The target is antibiotic biosynthesis monooxygenase from Sulfolobaceae.

Target sequence: MVSAIITYKVKSEKIKDFEEKAMAMIGLLRKNAKGLNDIKLYRNVEDFTEYIIYMEWENITELMEFPFYSYFKDIMEYGSKNVLIEKPKLRILG

Starting binder sequence: NELFEFDFENGGRMDVAVEVTLTSKGGQIVTVTFTLDVLFPKDSDDPEEKKKAEKFKRRFIRVMLRLSRKARRIARRRVRALNQ

In silico complex, binder last:
């Protein structure tokens, strides 16, 4: 079992757009990702532009594969151009 | 609006970190982190580009596994020293 966190900083005028895309990505990961055991979206109550996606995976190898899924890359490209202030940060908690 | 906007090149860029945190007997926290700035390859219909992307994926996974083991080894060594 391995945990991972993706941290996002979102443009304040794009909050709704981010939440829609994040929930779409989560839905696709739940349906298609091998080894995904849990995934949740959190917002920082002290800074509404900051979000975390928390994930639990069976192992680090299956975790490392998700950034290569076509739908993940498509959503990330859309986010970097339209929604995010900075590139996402993926932390793998081993 | 005059906010600073950063338009990231190749929207597949992400900081990827492996982080190991251990706690000593005395409650001291040891954290070891390795961070990579990764540009994930774009999808392509070109067979040669697909082959390169698959090689990148295998190398990436191998490197991340190696860094995970190294981070854990370092963290365990530091905790053992603290437990002395």
């Amino acid at each position: 079992m391995v945990s991972a966190i993706i941290t996002y900083k979102v443009k304040s005028e794009k909050i709704k757009d981010f939440e829609e895309k994040a929930m779409a990505m989560i839905g696709l990961l739940r349906k298609n990702a091998k080894g995904l055991n849990d995934i949740k979206l959190y917002r920082n109550v002290e800074d509404f532009t900051e979000y975390i996606i928390y994930m639990e995976w069976e192992n680090i190898t299956e975790l490392m594969e998700f950034p290569f899924y076509s739908y993940f890359k498509d959503i990330m490209e859309y986010g970097s151009k339209n929604v995010l202030i900075e590139k996402p940060k993926l932390r793998i908690l081993g | 609006n005059e906010l600073f906007e950063f338009d990231f090149e190749n929207g597949g860029r992400m900081d990827v970190a492996v982080e190991v945190t251990l706690t000593s007997k005395g409650g001291q926290i040891v954290t070891v982190t390795f961070t990579l700035d990764v540009l994930f390859p774009k999808d392509s219909d070109d067979p040669e580009e697909k082959k390169k992307a698959e090689k990148f994926k295998r190398r990436f996974i191998r490197v991340m596994l190696r860094l995970s083991r190294k981070a854990r080894r370092i963290a365990r060594r530091r905790v053992r020293a603290l437990n002395q």

All structures and binding effects described here are computed predictions, not measurements.

Trial 1 changes the binder's glutamate 5 to leucine, proline 41 to phenylalanine and aspartate 43 to proline. The modelled interaction gets much weaker, so the starting design remains the incumbent. Leu5 finds target Ile6, Met25 and Phe66, but position 41 leaves target Phe68, and position 43 loses its hydrogen bond to target Ser70 and its salt bridge to Lys73. The binder also shifts, drawing its Met14 away from target Pro67, Phe72 and Met76. The new hydrophobic contacts apparently cannot repay these losses.

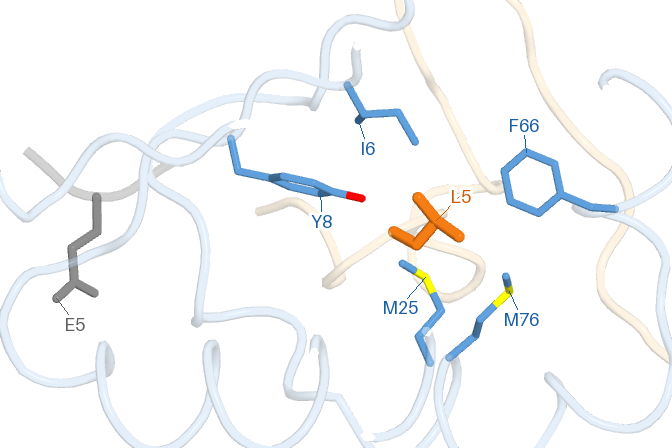
Glutamate 5 to leucine near target Ile6, Met25 and Phe66, with the old binder laid onto the new pose (old side chain gray, new orange, target residues blue). Here and below, any dashes link polar atoms that lie close in one sampled model; the text follows the consensus of the predictions, so the two can differ.

Trial 2, valine 16 to leucine, phenylalanine 40 to alanine and isoleucine 61 to valine, is predicted to be strongly deleterious. In the incumbent, Val16 rests on target Leu90, Phe40 on target Pro67 and Phe68, and Ile61 on target Met64. The variant cannot be placed reliably, so the loss of hydrophobic bulk at two of these sites is only a possible explanation.

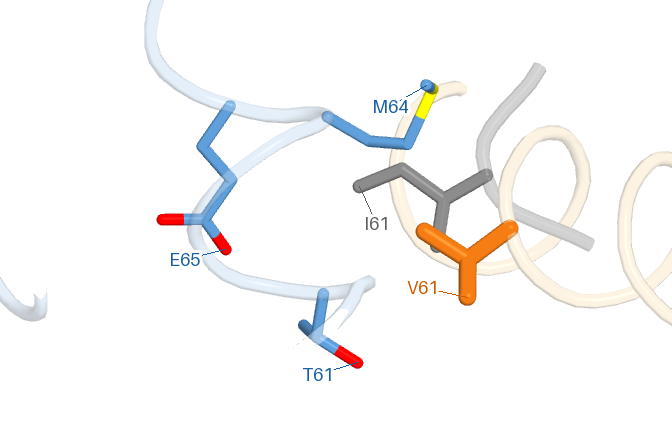
Isoleucine 61 to valine, beside target Thr61, Met64 and Glu65.

In trial 3, glycine 11 to methionine and isoleucine 61 to leucine weaken the modelled interaction. Met11 lies against target Glu77, which glycine only grazed, and Leu61 still meets target Met64. Binder Lys57 trades packing for a salt bridge with target Glu65, while binder Pro41 loses target Phe68. These contacts offer no clear cause.

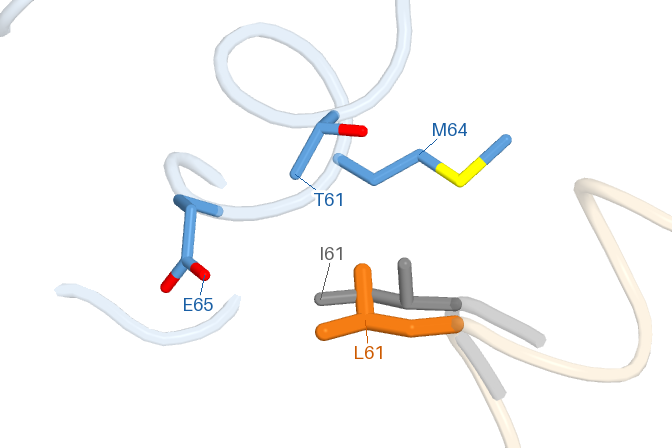
Isoleucine 61 to leucine, beside target Thr61, Met64 and Glu65.

Trial 4 combines phenylalanine 8 to tyrosine, methionine 14 to tyrosine and aspartate 15 to isoleucine. The predicted effect is highly deleterious. Tyr8 lets go of target Ile85 and Glu86. Tyr14 keeps target Phe72, Met76 and Pro88 but loses Pro67 and Leu90, perhaps because a rigid ring fits less readily than flexible methionine. Ile15 preserves the backbone hydrogen bonds to target Pro88 and Leu90 but, being uncharged, forfeits the salt bridge to Lys87.

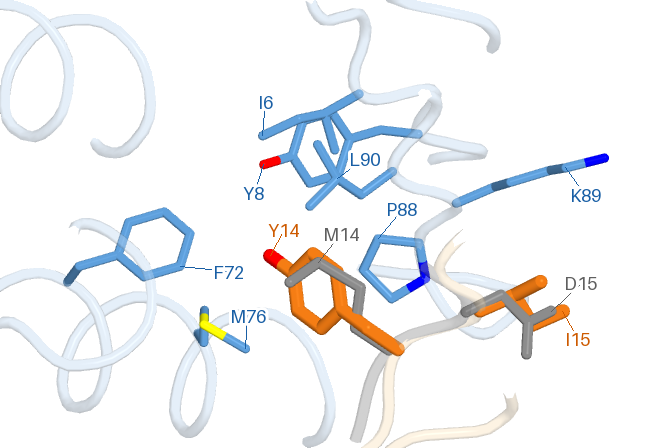
Methionine 14 to tyrosine and aspartate 15 to isoleucine, with target Phe72, Met76, Pro88, Lys89 and Leu90.

With methionine 14 to alanine and aspartate 37 to glutamate, trial 5 makes the modelled interaction far weaker. Glu37 keeps the salt bridge to target Lys87, whereas Ala14 reaches only Pro88 of the target's hydrophobic patch. Leaving that patch uncovered is the likelier cause, although neither mutation is tested alone.

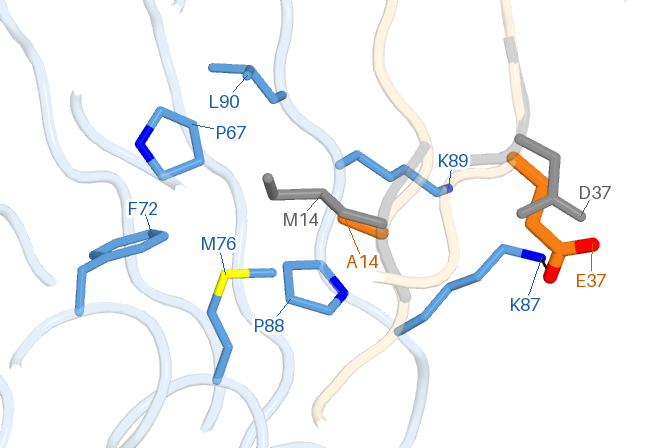
Methionine 14 to alanine and aspartate 37 to glutamate, with target Phe72, Met76, Lys87 and Pro88.

Trial 6 changes aspartate 43 to asparagine, lysine 51 to arginine and isoleucine 61 to phenylalanine. It is predicted to be beneficial and becomes the incumbent. Asp43 formed a salt bridge with target Lys73 but sat near the like charge of target Asp74. Neutral Asn43 hydrogen bonds to both, and to the backbone of target Ser70. On the binder's helix, Phe61 spreads over target Thr61, Met64, Glu65 and Phe68, where isoleucine met only Met64. Arg51 makes no lasting contact. Relieved repulsion and broader packing may both contribute.

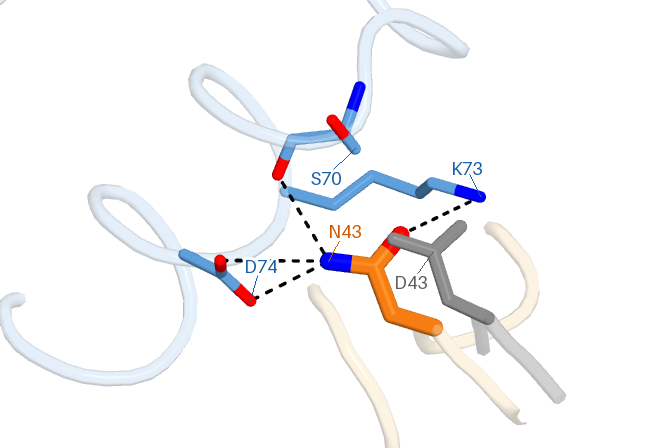
Aspartate 43 to asparagine, beside target Ser70, Lys73 and Asp74.

Phenylalanine 8 to isoleucine and aspartate 15 to histidine, in trial 7, are predicted to be deleterious. Ile8 loses the contacts that the ring made with target Glu86 and Lys87. His15 keeps the backbone pairing but not the salt bridge to target Lys87. As in trial 4, the two losses come together and cannot be weighed separately.

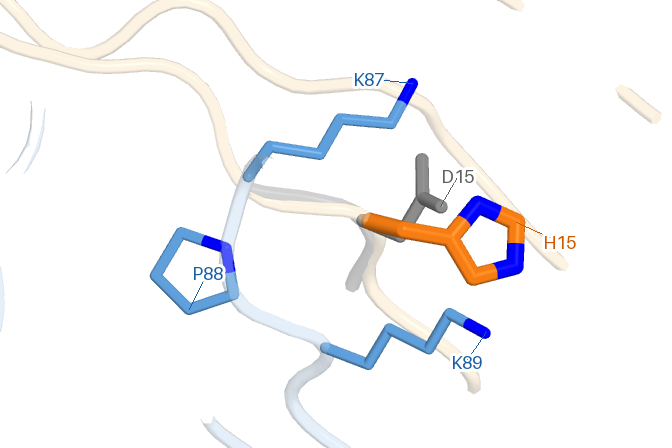
Aspartate 15 to histidine, beside target Lys87, Pro88 and Lys89.

Trial 8 introduces aspartate 15 to proline, phenylalanine 61 to proline and arginine 72 to alanine. The modelled interaction gets much weaker, and no trustworthy pose emerges. Proline lacks a backbone amide hydrogen, so it probably disrupts strand pairing at position 15 and the binder's helix at 61. Alanine also cannot supply the side-chain hydrogen bond that Arg72 made to the backbone of target Gly94.

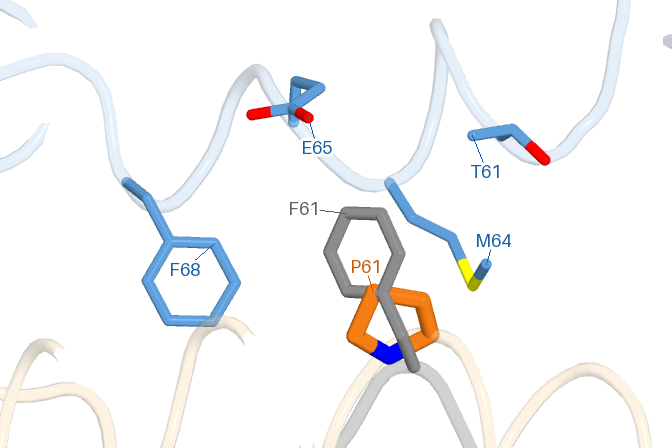
Phenylalanine 61 to proline near target Thr61, Met64, Glu65 and Phe68, with the variant laid onto the earlier design's pose.

In trial 9, glycine 12 to serine, alanine 17 to isoleucine and serine 68 to asparagine strengthen the modelled interaction, and all three are carried forward. Ser12 and Asn68 settle against target Met76 and Ile60, respectively, which their predecessors only brushed. Ile17 retains the backbone hydrogen bonds to target Leu90 and Ile92 and the packing against Arg91, and its beta-branched shape may steady the binder's strand. Together these changes seem to outweigh the lost hydrogen bond between binder Arg72 and target Gly94.

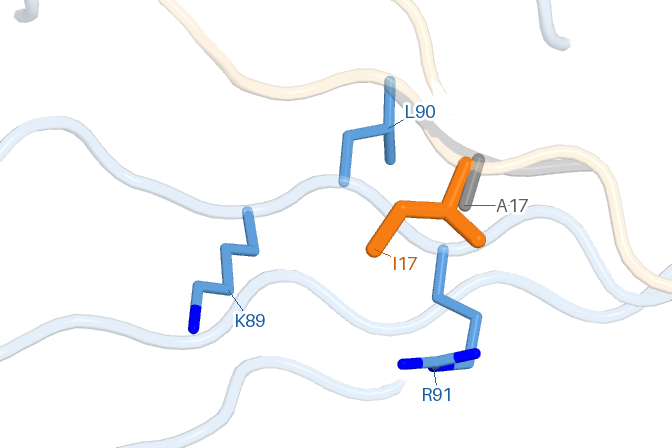
Alanine 17 to isoleucine, beside target Lys89, Leu90 and Arg91.

Trial 10, glycine 11 to alanine, valine 18 to tyrosine and asparagine 43 to aspartate, is predicted to be deleterious. Ala11 has no stable partner. Tyr18 reaches target Ile60, Ile92 and Gly94, but binder Asn68 loses that same Ile60, Ser12 loses target Met76, and Glu19 loses target Leu93. Asp43 regains the salt bridge to target Lys73 at the price of the hydrogen bond to Asp74. The new contacts appear to be a poor exchange for the old.

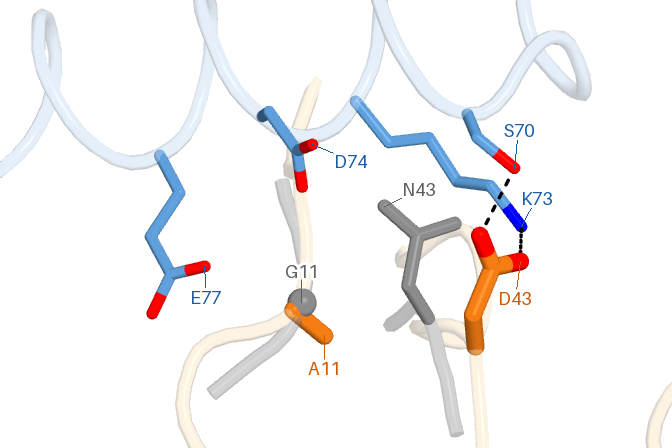
Asparagine 43 to aspartate and glycine 11 to alanine, with target Ser70, Lys73, Asp74 and Glu77.

Trial 11 pairs lysine 42 to glycine with phenylalanine 60 to tyrosine. The modelled interaction gets stronger, giving a new incumbent. Position 42 hardly meets the target before or after, and Tyr60 covers target Met64 and Phe68 as phenylalanine did. Any explanation is therefore indirect: binder Ile17 adds packing with target Lys89, Asn43 adds a hydrogen bond to target Ser70, and binder Arg13 no longer holds its charge close to that of target Lys87.

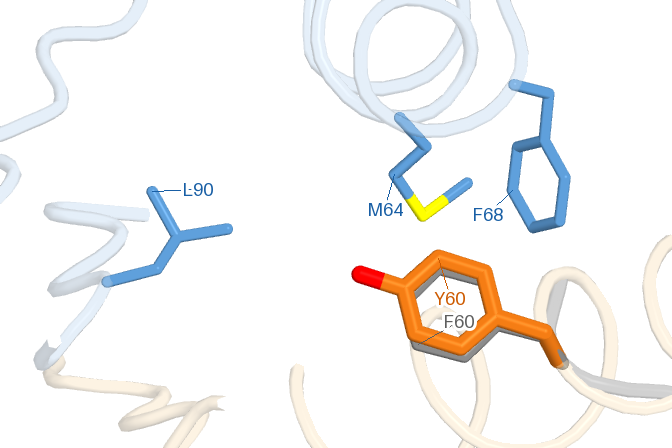
Phenylalanine 60 to tyrosine, beside target Met64, Phe68 and Leu90.

Valine 18 to proline, phenylalanine 61 to valine and leucine 65 to methionine make up trial 12, which is predicted to be strongly deleterious. Val61 loses target Thr61, while Met65 keeps target Met64. The binder moves, so that its Val30 and Val32 pair with target Gly94 and Ile92 and its Met14 leaves target Phe72 and Met76. Pro18, which has no stable contact, may distort the strand that originally did the pairing.

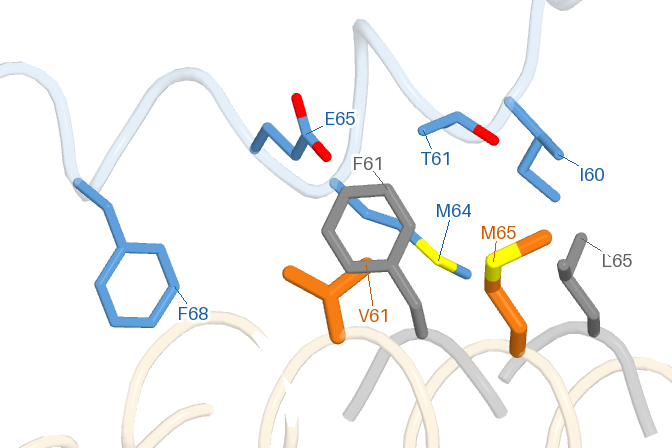
Phenylalanine 61 to valine and leucine 65 to methionine, with target Thr61, Met64 and Glu65.

Trial 13 changes valine 16 to phenylalanine and asparagine 68 to histidine, and the modelled interaction weakens. The positions keep their respective partners, target Leu90 and Ile60, and binder Tyr60 gains a hydrogen bond to the backbone of target Met64. The contacts do not explain the result, though a ring may be too bulky at position 16.

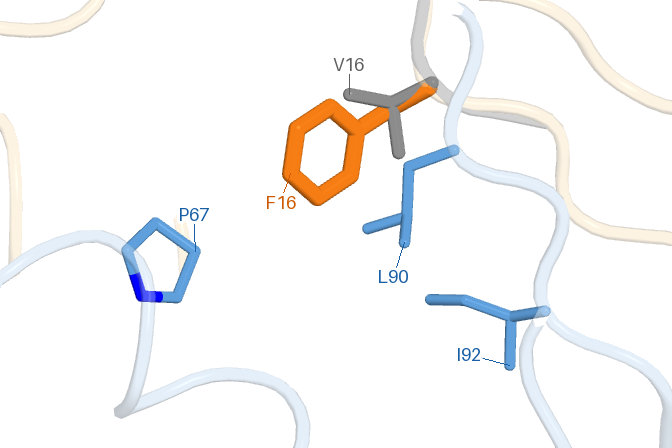
Valine 16 to phenylalanine, beside target Pro67, Leu90 and Ile92.

In trial 14, glutamate 19 to lysine, valine 20 to leucine and tyrosine 60 to glutamine are predicted to be highly deleterious. Lys19 keeps the backbone hydrogen bonds to target Ile92 and Gly94 but loses the salt bridge to Arg91 and the packing against Leu93. Gln60 leaves target Met64 and only skims Phe68. Closer contact between Leu20 and target Gly94 seems small compensation for a reversed charge and a missing ring.

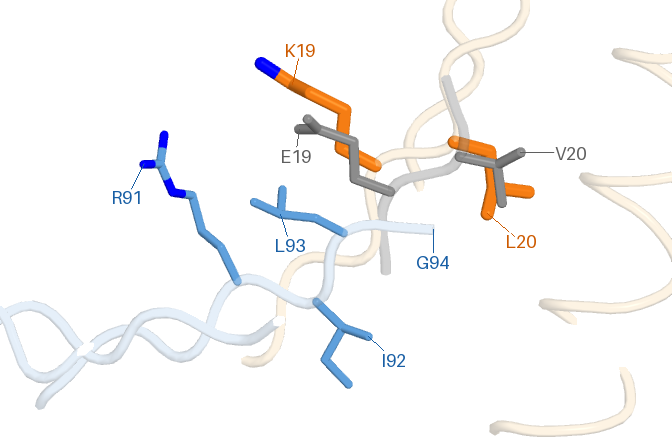
Glutamate 19 to lysine and valine 20 to leucine, with target Arg91, Ile92, Leu93 and Gly94.

Trial 15 combines asparagine 10 to leucine, phenylalanine 56 to tyrosine and tyrosine 60 to lysine. The modelled interaction becomes far weaker. Position 10 stays at the fringe near target Glu77, Tyr56 scarcely reaches target Phe68, and Lys60 loses both target Met64 and Phe68. Together with trial 14, this suggests that the hydrophobic face of the target's helix prefers a ring at binder position 60 to a flexible polar chain.

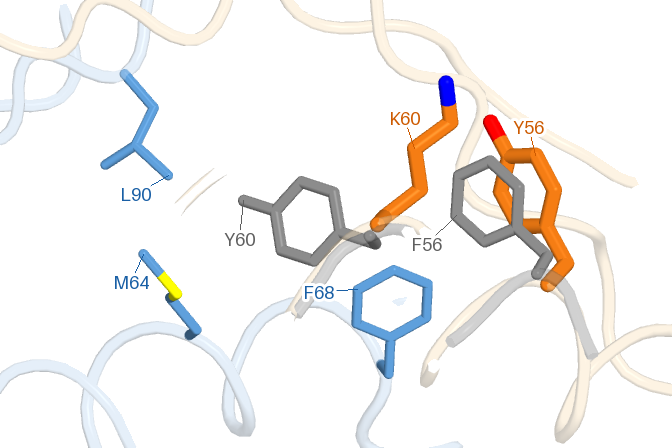
Tyrosine 60 to lysine and phenylalanine 56 to tyrosine, with target Met64, Phe68 and Leu90.

Trial 16, valine 18 to isoleucine and arginine 72 to lysine, is predicted to be neutral, and the incumbent stays. Before and after, these positions only graze target Ile92 and Gly94, respectively, so conservative substitutions plausibly have little to alter.

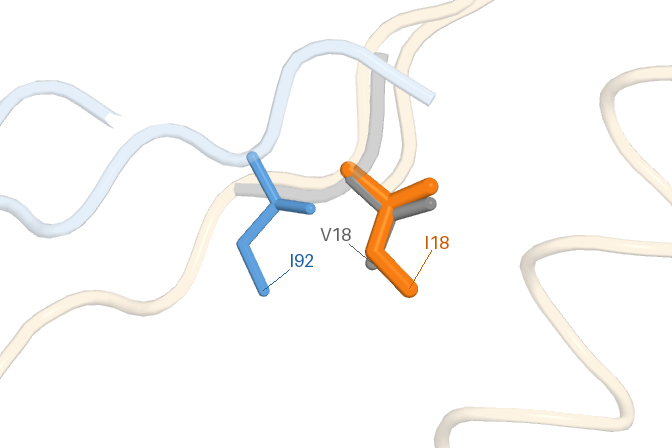
Valine 18 to isoleucine, beside target Ile92.

With asparagine 43 to histidine and lysine 57 to phenylalanine, trial 17 greatly weakens the modelled interaction. His43 exchanges the hydrogen bonds to target Ser70 and Asp74 for one from its backbone to target Glu77. Phe57 lies against target Pro67, Phe68 and Lys73 but cannot form lysine's salt bridge to Glu65. Extra packing apparently fails to replace well-matched polar contacts.

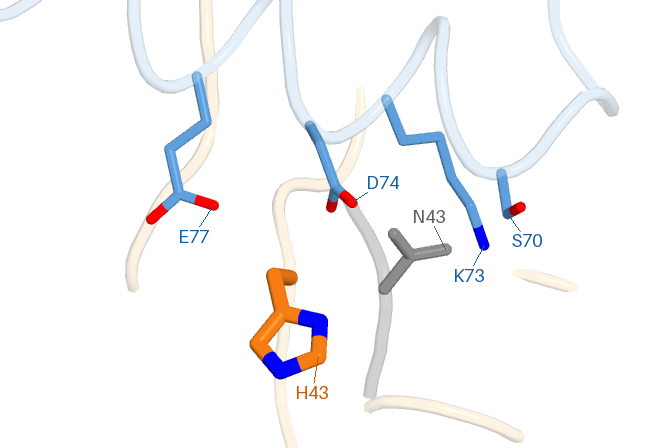
Asparagine 43 to histidine, with target Ser70, Lys73, Asp74 and Glu77.

Trial 18 changes proline 41 to valine and lysine 57 to valine, with a strongly deleterious predicted effect. Val41 gains a backbone hydrogen bond to target Lys73 but leaves Phe68. Val57 still touches target Phe68 and loses the salt bridge to Glu65. That loss recurs from trial 17, suggesting that the charge matters, although neither trial isolates it.

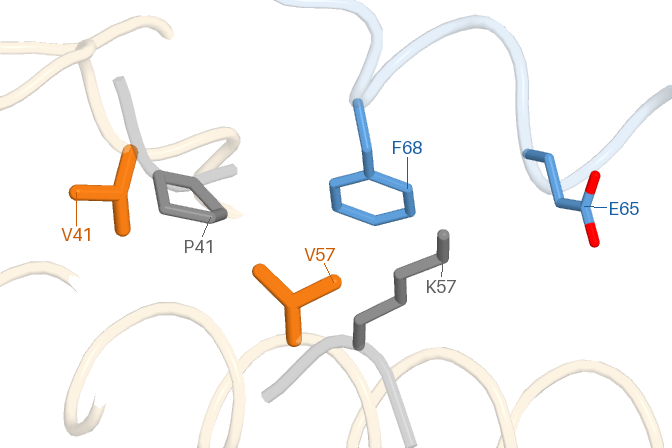
Lysine 57 to valine and proline 41 to valine, with target Glu65 and Phe68.

In trial 19, phenylalanine 4 to serine, asparagine 68 to histidine and arginine 72 to lysine leave the modelled interaction about the same and are not kept. Ser4 and Lys72 make no lasting contact, and His68 rests on target Ile60 as asparagine did. Since His68 is tolerated here, Phe16 becomes the likelier source of the decline in trial 13.

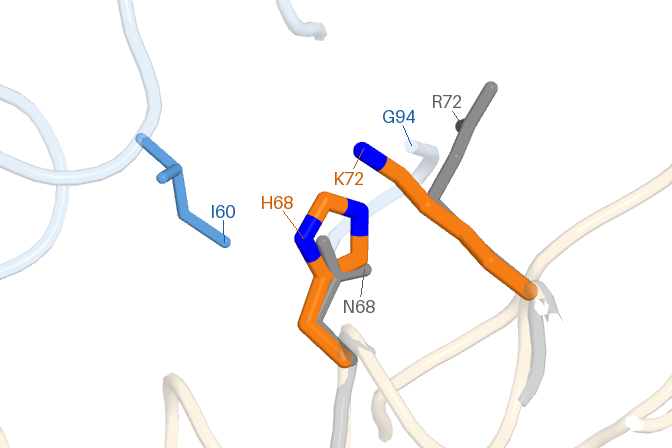
Asparagine 68 to histidine and arginine 72 to lysine, with target Ile60 and Gly94.

The best design overall carries the mutations of trials 6, 9 and 11, and its modelled interaction is much stronger than that of the starting design.

Final binder sequence: NELFEFDFENGSRMDVIVEVTLTSKGGQIVTVTFTLDVLFPGNSDDPEEKRKAEKFKRRYFRVMLRLNRKARRIARRRVRALNQ

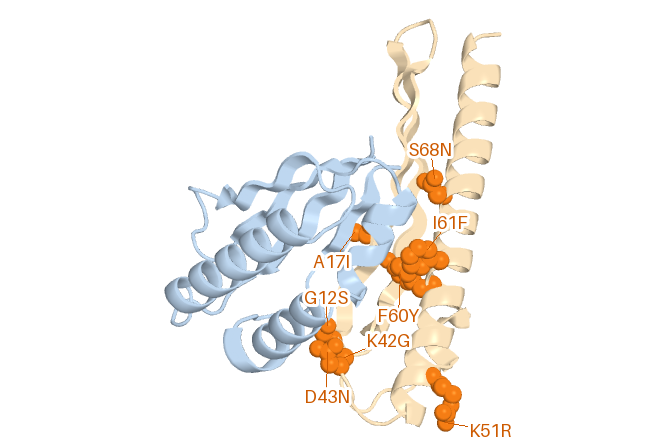
The final complex, with the target pale blue, the binder pale orange and the side chains that differ from the start as orange spheres.

The predictions favor a binder strand that pairs with the target's backbone from Pro88 to Gly94, using binder positions 15, 17 and 19. Acidic side chains suit this basic stretch, with binder Asp15 and Asp37 facing target Lys87 and Glu19 facing target Arg91. They also favor flexible, hydrophobic methionine at binder position 14, against target Phe72, Met76 and Pro88, and compact valine at 16, against target Leu90.

Around target Met64 and Phe68, the favored binder offers aromatic rings at 40, 56, 60 and 61, together with Pro41. Polar partners border this patch: binder Lys57 for target Glu65, and a neutral amide at 43 for target Ser70 and Asp74. Since the mutations always come in groups, these preferences are inferences. The predictions argue against proline in the pairing strand or the contacting helix, against small or charged replacements for the central hydrophobic side chains, and against giving up the salt bridges at binder positions 15, 19 and 57.